Nanobody design against Cas2

The target was the CRISPR-associated endoribonuclease Cas2 from Clostridia.

Target sequence: MGNNNERDNDFAKDMDNVEEIEEKRKYLVVVIYDIVDDRRRLKMAKFLKGFGFRVQRSCFECILDMSLYKKLIDQIENYISDEDLLRVYRLTGNMEVKAWGDIKMIEDDDFLIL

Starting nanobody, numbered sequentially along the chain: QVQLQESGGGLVQAGGSLRLSCAASGITSPLYLMAWYRQTPGKQRERIAIIFRGRFREYVDSVKGRFTISRDDAKNTMYLQMNSLIPEDTAVYYCNLILITISGIQHFWGRGTQVTVSS

Folding the sequences together gives this model.
Amino acid sequence: MGNNNERDNDFAKDMDNVEEIEEKRKYLVVVIYDIVDDRRRLKMAKFLKGFGFRVQRSCFECILDMSLYKKLIDQIENYISDEDLLRVYRLTGNMEVKAWGDIKMIEDDDFLIL
Amino acid sequence: QVQLQESGGGLVQAGGSLRLSCAASGITSPLYLMAWYRQTPGKQRERIAIIFRGRFREYVDSVKGRFTISRDDAKNTMYLQMNSLIPEDTAVYYCNLILITISGIQHFWGRGTQVTVSS
């Protein structure tokens, strides 16, 4: 997993992490959802707690290797219905998005929080 | 509106060091990450370092061990410490902020700061 030394303000001076070879590469994954049904929403949150941490209402941040990322993608569909919105962003490595539900993509400098 | 302003670029001899800064303002959501990119003429911008909440950092191989990305939350400022510079590091360096939304990803860019490494 991530090295706790890397979270300290002093990570900059200890970051000869050429030695911290990415033997099992990790990816930053953000999951954002808007699930209409309260029961289904609770089940999604419980599912995601096995992968990462809730950082705001209906948003999880995960640090996953490729195996866990694929498991997340394979299973997450079980927790949504046609009326729900879900986005899974892999933000490091080759950037990738998986999307469920129809919404217009934001294409300019508008802000997230509405 | 998110605004980013880079500073700290300049001319430096090979083997030297520079520290780049990126002051951010107008951030209205905690769901974002920041990165440094660089670009040489005629080539596409390359992401060289990324930082997320001070917990996750990633570098491209060409800068690992020489460059360090960091963040000072009190000053809302990101840094890139660049050590052991080589002429191949010559580029315009850009600060990047990525807002993450249910509707997509929004990139914000600074104007860039030139770094020139002479032999």
């Amino acid at each position: 997993m991530g090295n706790n030394n890397e979270r300290d303000n002093d990570f900059a001076k200890d970051m000869d992490n050429v030695e911290e070879i990415e033997e099992k590469r990790k990816y930053l994954v953000v999951v954002i959802y808007d699930i209409v049904d309260d029961r289904r929403r609770l089940k999604m949150a419980k599912f995601l707690k096995g992968f990462g941490f809730r950082v705001q209402r209906s948003c999880f941040e995960c640090i996953l290797d490729m195996s866990l990322y694929k498991k997340l993608i394979d299973q997450i569909e079980n927790y949504i219905s046609d009326e729900d919105l879900l986005r899974v962003y892999r933000l490091t490595g080759n950037m990738e998005v998986k999307a469920w539900g129809d919404i217009k993509m934001i294409e300019d400098d508008d802000f997230l929080i509405l | 509106q998110v605004q980013l302003q880079e500073s700290g670029g300049g001319l430096v001899q090979a083997g030297g060091s520079l520290r780049l800064s990126c002051a951010a303002s107008g951030i209205t959501s905690p769901l974002y990450l920041m990165a440094w990119y660089r670009q040489t003429p005629g080539k596409q911008r390359e992401r060289i370092a990324i930082i997320f909440r001070g917990r996750f950092r990633e570098y491209v191989d060409s800068v690992k061990g020489r460059f360090t990305i960091s963040r000072d939350d009190a000053k809302n400022t990101m840094y890139l410490q660049m050590n052991s510079l080589i002429p191949e590091d010559t580029a315009v360096y850009y600060c990047n902020l990525i807002l993450i939304t249910i509707s997509g990803i929004q990139h914000f860019w600074g104007r860039g700061t030139q770094v020139t490494v002479s032999s």

All structures and binding outcomes here are computer predictions, not measurements.

The first mutant changed Gly26 to Ser and Ser29 to Ala in CDR1, and Phe108 to Arg in CDR3. Predicted affinity was about the same, so the starting design stayed. Neither CDR1 position held the target before or after, and Arg108 gave up only a glancing contact with the target's Phe111. The binder shifted, but these positions seemed peripheral.

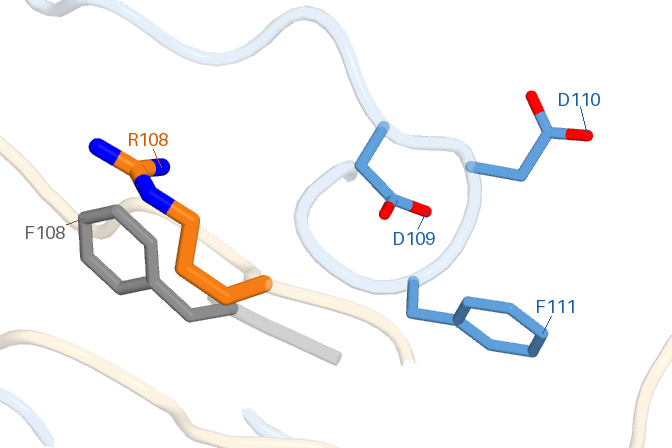
Phe108 to Arg near target Asp109, Asp110 and Phe111, with the old side chain gray, the new one orange and target residues blue. The close-ups each come from a single predicted structure, whose polar contacts are dashed; the text follows the consensus of the predictions, so the two can differ.

Next came Arg55 to Gly and Phe56 to Tyr in CDR2, with Gln106 to Glu in CDR3. This mutant was predicted to bind worse. Phe56 had rested against the target's Lys26, Leu28, Ile63 and Thr92, whereas tyrosine kept only Leu28 and Ile63. Its hydroxyl may have suited this largely nonpolar patch poorly. Positions 55 and 106 had little contact to lose, but the binder moved and its Arg53 lost a salt bridge to target Glu61.

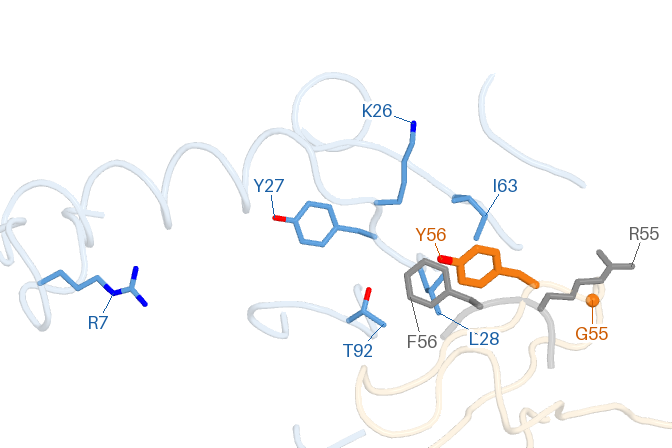
Phe56 to Tyr and Arg55 to Gly, with target Lys26, Leu28, Ile63 and Thr92.

Changing Tyr59 to Gln in CDR2, with Thr101 to Lys and Ser103 to Leu in CDR3, made predicted affinity much lower. Thr101 had formed a backbone hydrogen bond with the target's Tyr89, and Ser103 had paired backbone to backbone with the target's Ile106. Larger side chains might have disturbed this stretch of CDR3, but there was no reliable bound structure to check.

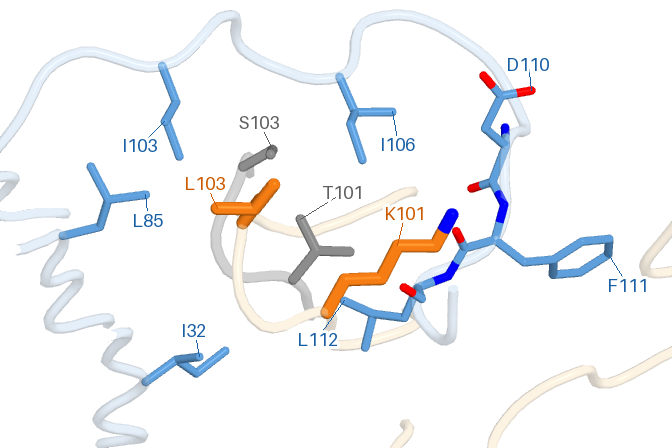
Ser103 to Leu and Thr101 to Lys, overlaid on the earlier pose near target Leu85, Ile106 and Phe111.

A mutant with Ser29 to Arg, Phe56 to Ser and Tyr59 to Trp was predicted to bind far worse, and could not be placed confidently on the target. Of the replaced residues, only Phe56 had made steady contact. A small, polar serine would probably leave the target's Leu28 and Ile63 uncovered, although the other changes may have contributed.

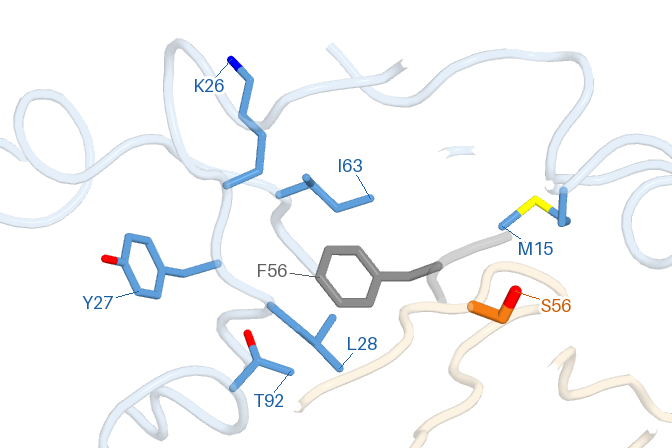
Phe56 to Ser, overlaid on the earlier pose near target Leu28, Ile63 and Thr92.

Within CDR1, Ser29 to Asp, Pro30 to Ser and Leu33 to Val were tried together. Predicted affinity was higher, and this became the best design so far. Where proline had only brushed the target's Gln56, Ser30 hydrogen-bonded to it, a plausible source of the gain. Asp29 grazed the same glutamine, and the shorter Val33 eased off target Leu91. As the binder shifted, its Phe52, Arg53 and Arg55 gained packing on the target's Val30, Val55 and Phe53, respectively, though Arg53 lost its salt bridge. All three changes were carried forward.

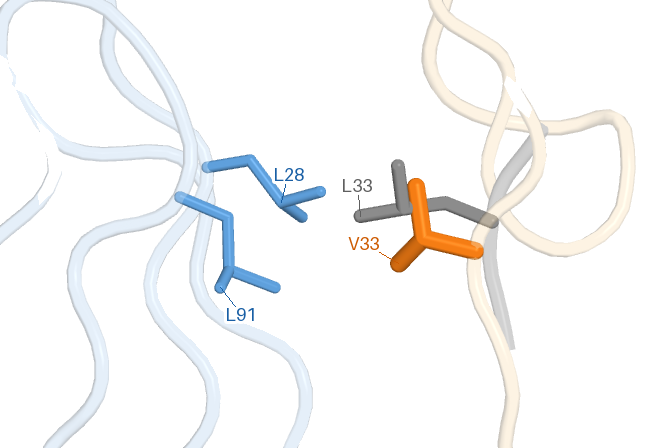
Leu33 to Val, with target Leu28 and Leu91.

On that background, Val33 to Tyr, Glu58 to Asn and Ile98 to Lys, one change in each CDR, gave much lower predicted affinity. No dependable pose emerged. Glu58 had formed a salt bridge with the target's Arg25, which neutral asparagine could not replace. A bulky tyrosine near target Leu28 and Leu91, or a charge near target Met95, might also have fitted badly.

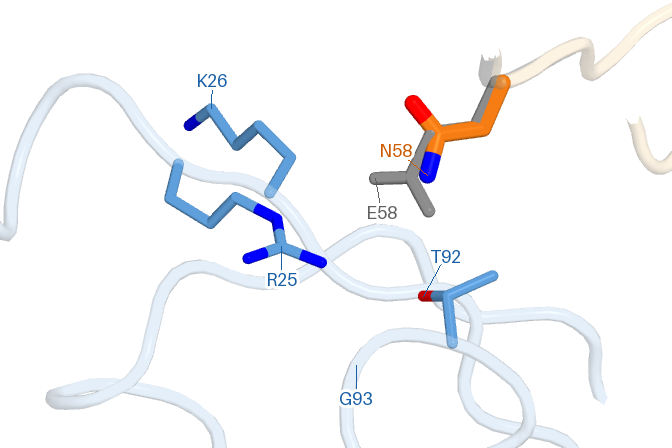
Glu58 to Asn, overlaid on the earlier pose near target Arg25 and Thr92.

The mutant combining Phe52 to Met and Arg55 to Asn in CDR2 with Thr101 to Asn was predicted to bind worse. Methionine still met the target's Leu28 and Glu61 but missed Val30, suggesting that a flat ring covered these strands better. Asn55 lost arginine's packing on target Phe53 and its salt bridge to target Glu61, at an unclear cost. Asn101 kept the backbone hydrogen bond.

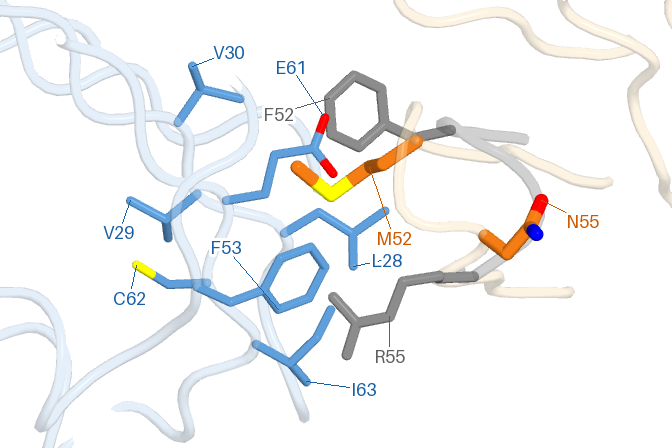
Phe52 to Met and Arg55 to Asn, with target Leu28, Val30, Phe53 and Glu61.

With Ile50 to Gln and Arg53 to Leu in CDR2, plus Ser103 to Trp, predicted affinity was far lower. Tryptophan found new packing on the target's Leu85 and Ile103, and Leu53 stayed against target Val55. However, the polar Gln50 lost isoleucine's contact with target Thr92, and the binder's Arg55 left its partners as the pose moved. The added packing apparently could not make up for a poorer seating of CDR2.

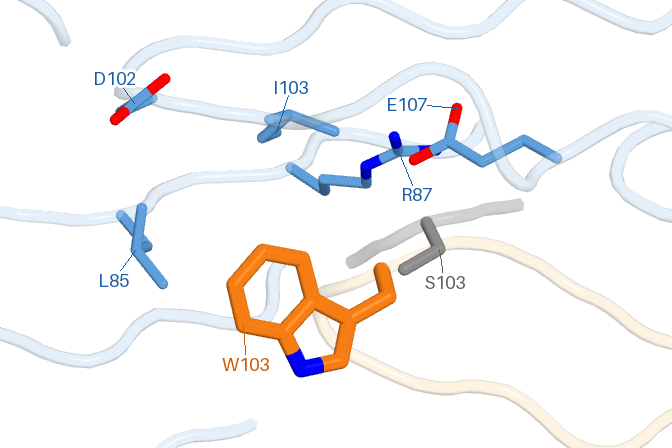
Ser103 to Trp near target Leu85, Arg87 and Ile103, with the old binder overlaid on the new pose.

Ser30 to Gly, Phe56 to Tyr and Ser103 to Arg together lowered predicted affinity. Gly30 still reached the target's Gln56 through a backbone hydrogen bond, and Arg103 only skimmed the surface. Tyr56 lost the target's Tyr27 and Thr92, while the binder's Ile50 also slipped off Thr92, echoing the earlier tyrosine at this position.

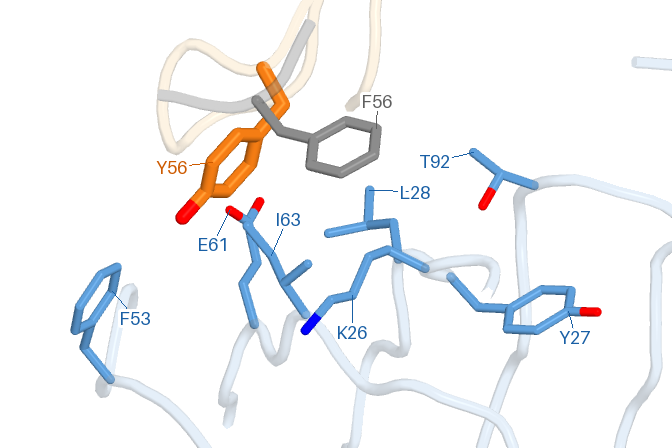
Phe56 to Tyr, with target Tyr27, Leu28, Ile63 and Thr92.

A related mutant paired Ser30 to Gly and Phe56 to Tyr with Arg53 to Ser. It was predicted to bind worse than the best design so far. Ser53 traded packing on the target's Val55 for hydrogen bonding to its Glu61, but Tyr56 now held only target Ile63. The binder's Leu31, Ile50 and Phe52 each lost packing too, so the new polar contacts seemed a poor exchange.

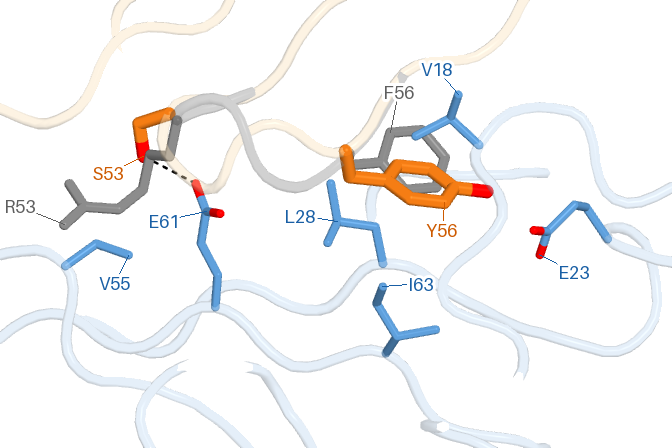
Phe56 to Tyr and Arg53 to Ser near target Val55, Glu61 and Ile63, with the old binder overlaid on the new pose.

Another mutant carried Phe56 to Glu, along with Thr101 to Trp and His107 to Val in CDR3. Its predicted affinity was much lower. Glu56 retained only the target's Ile63, and a carboxylate was probably a poor match for the hydrophobic surface there. Trp101 reached target Phe111, but Val107 lost a faint contact with target Met95, and the binder's Ser30 lost its hydrogen bond.

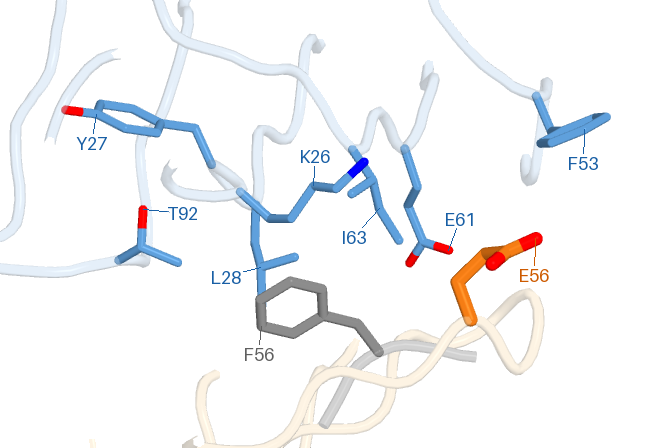
Phe56 to Glu, with target Tyr27, Leu28, Ile63 and Thr92.

Arg55 to Thr was then combined with Ile98 to Leu and Ile105 to Ala in CDR3. The mutant was predicted to bind better and became the best design so far, with all three changes carried forward. Leu98 settled against the target's Met95, which isoleucine had only grazed, perhaps because leucine branches farther from the backbone. The binder's framework Arg47 also gained packing on Met95 and a hydrogen bond to the backbone of target Gly93. Thr55 made no steady contact, but the binder's Arg53 took over the salt bridge to target Glu61. Even the small Ala105 still lay against target Tyr89. No single change could be given the credit.

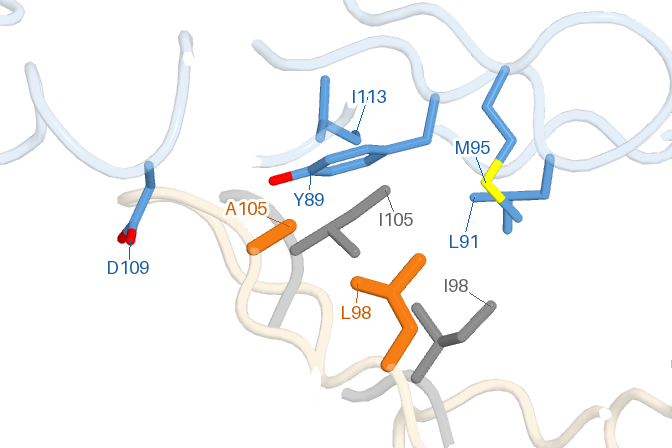
Ile105 to Ala and Ile98 to Leu, with target Tyr89, Leu91 and Met95.

From there, Leu31 to Phe in CDR1, Phe56 to Arg and Ile102 to Met in CDR3 gave far lower predicted affinity, with no trustworthy pose. Leu31 had fitted against the target's Ile32, Gln56 and Cys59, and Ile102 against its Ile32, Tyr33, Leu85 and Leu86. Reshaping both side chains while placing a charge at position 56 probably disrupted too much hydrophobic packing.

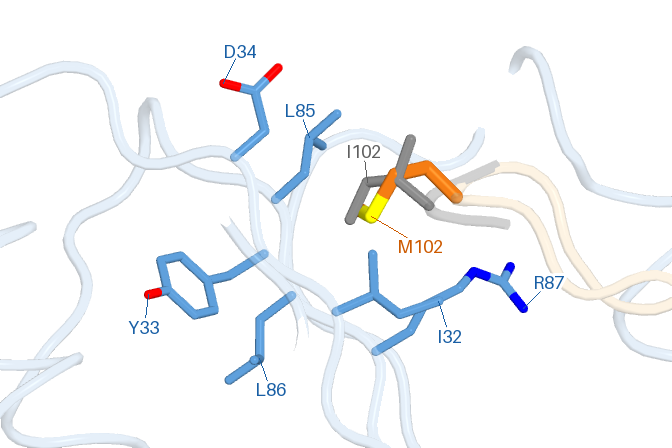
Ile102 to Met, overlaid on the earlier pose near target Ile32, Tyr33, Leu85 and Leu86.

The mutant with Ile50 to Tyr, Glu58 to Met and Ile100 to Tyr was predicted to bind much worse, and its placement was uncertain. Ile100 in CDR3 had sat among the target's Val30, Tyr89 and Leu91, and Ile50 against its Thr92. Tyrosines may have been too large for these spots, and Met58 could not form the salt bridge to target Arg25.

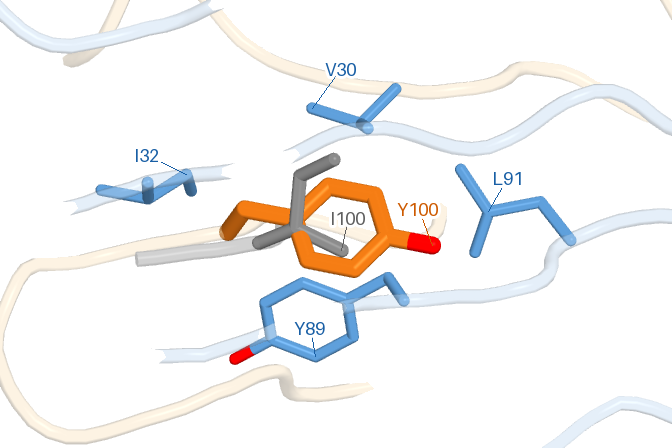
Ile100 to Tyr, overlaid on the earlier pose near target Val30, Tyr89 and Leu91.

Changing Leu31 to Tyr, Ile102 to Leu and Gly104 to Arg lowered predicted affinity. The local contacts did not explain this. Tyr31 left the target's Ile32 but spread onto its Val30 and Val55 and hydrogen-bonded to its Glu61. In CDR3, Leu102 kept isoleucine's partners and Arg104 added target Ile106. The cost may have lain elsewhere, since the shifted binder's Arg47 and Ile50 lost contacts with the target loop from Thr92 to Met95.

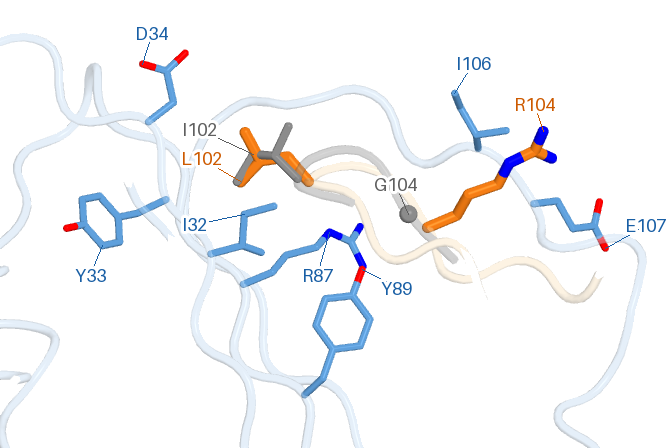
Ile102 to Leu and Gly104 to Arg, with target Ile32, Tyr33, Tyr89 and Ile106.

Leu31 to Tyr and Ile102 to Leu were also tried with Gly104 to Ser. This mutant, too, was predicted to bind worse than the best design so far. Tyr31 and Leu102 behaved as before, while Ser104 lost the backbone hydrogen bond to target Tyr89. The binder's Arg47 and Ile50 again lost the same contacts, which suggested that either the shared changes or the loss of a flexible glycine had moved the binder.

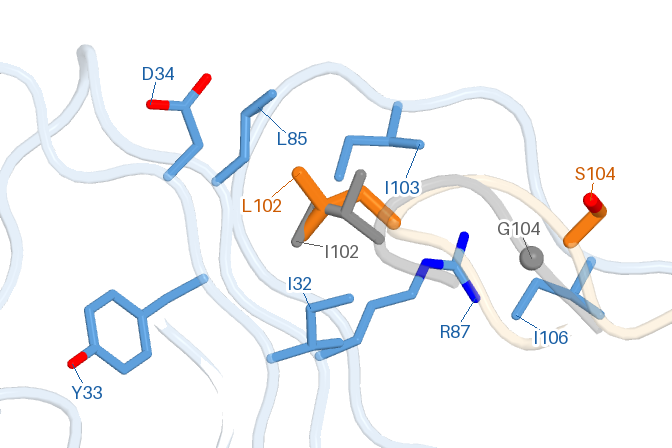
Ile102 to Leu and Gly104 to Ser, with target Ile32, Tyr33, Leu85 and Ile106.

With Ser30 to Phe, Glu58 to Arg and Ser103 to Arg, predicted affinity was much lower. Phe30 lay against the target's Val55 and Gln56 without serine's hydrogen bond, and Arg103 met target Ile103. Reversing the charge at position 58 removed the salt bridge to target Arg25, and the new arginine contacted the target's Glu23 and Leu91 backbone instead. The lost polar pairings, and packing lost by the binder's Ile50 and Ile100, probably outweighed these gains.

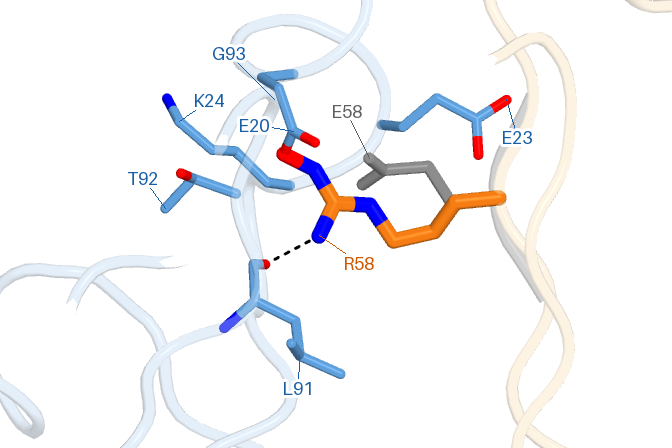
Glu58 to Arg near target Glu23, Leu91 and Thr92, with the old binder overlaid on the new pose.

Phe52 to Asn, Leu98 to Met and Thr101 to Ser produced a mutant predicted to bind far worse, with no convincing bound structure. The two CDR3 changes were chemically mild. The likelier cause was replacing the ring that had covered the target's Leu28 and Val30 with a short, polar amide.

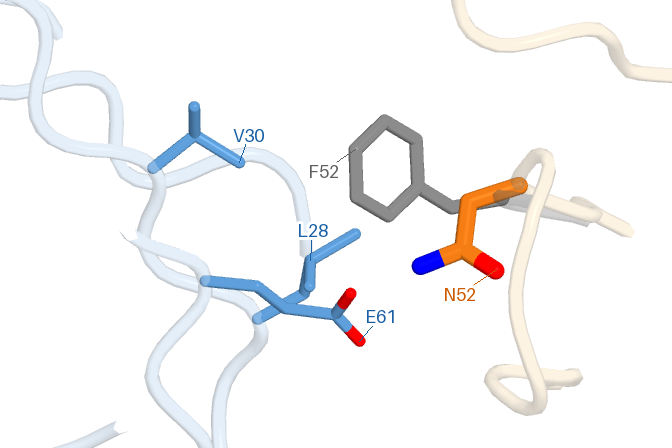
Phe52 to Asn, overlaid on the earlier pose near target Leu28, Val30 and Glu61.

Combining Ile50 to Ser, Phe52 to Arg and Ser103 to Asp made predicted affinity far lower and left the pose unresolved. Ser103 had only brushed the target's Arg87, so suspicion fell on CDR2. Arginine could in principle have paired with target Glu61, but the mutant gave up the nonpolar side chains that had met the target's Leu28, Val30 and Thr92.

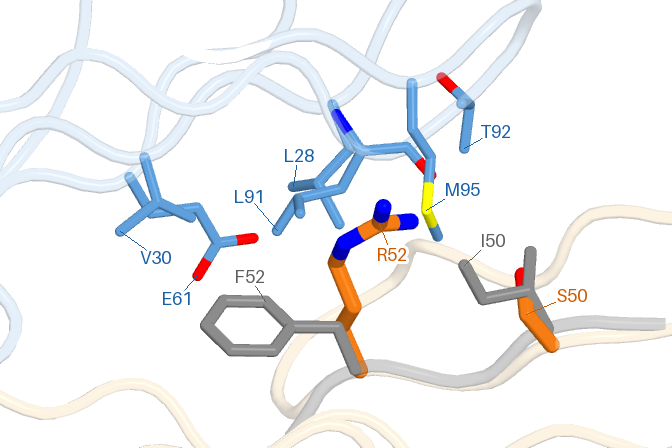
Phe52 to Arg and Ile50 to Ser, overlaid on the earlier pose near target Leu28, Val30, Glu61 and Thr92.

The best design overall carried Ser29 to Asp, Pro30 to Ser, Leu33 to Val, Arg55 to Thr, Ile98 to Leu and Ile105 to Ala. It was predicted to bind far better than the starting nanobody, with a confidently modelled interface.

Final sequence: QVQLQESGGGLVQAGGSLRLSCAASGITDSLYVMAWYRQTPGKQRERIAIIFRGTFREYVDSVKGRFTISRDDAKNTMYLQMNSLIPEDTAVYYCNLLLITISGAQHFWGRGTQVTVSS

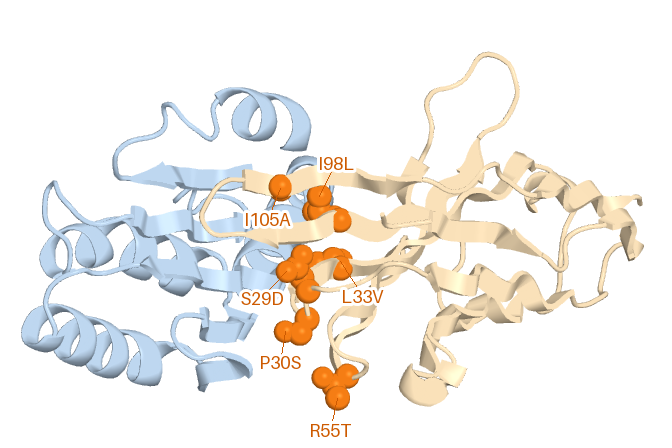
The whole final complex, with the target pale blue, the binder pale orange and side chains that differ from the start as orange spheres.

Because changes always came in groups, the preferences of single positions are inferences. The predictions favored a binder that covered the target's hydrophobic strands with well-fitted nonpolar side chains. That meant phenylalanines at 52 and 56 over the target's Leu28, Val30 and Ile63, and aliphatic residues at 31, 100 and 102 around its Ile32, Leu85 and Tyr89. The binder's Val33, Arg47, Ile50 and Leu98 held the target loop from Leu91 to Met95.

Around that core, the predictions favored a small hydrogen-bonding residue at 30 for target Gln56, an arginine at 53 for target Glu61, an acid at 58 for target Arg25, and CDR3 backbone hydrogen bonds to target Arg87 and Tyr89. Positions 55 and 105 could be small. They disfavored mutants with polar or charged residues at 50, 52 or 56, even tyrosine at 56, as well as those with aromatic bulk at 31, 33 or 100 or without the acid at 58. New contacts elsewhere never raised predicted affinity when the binder's Ile50 came away from the target's Thr92.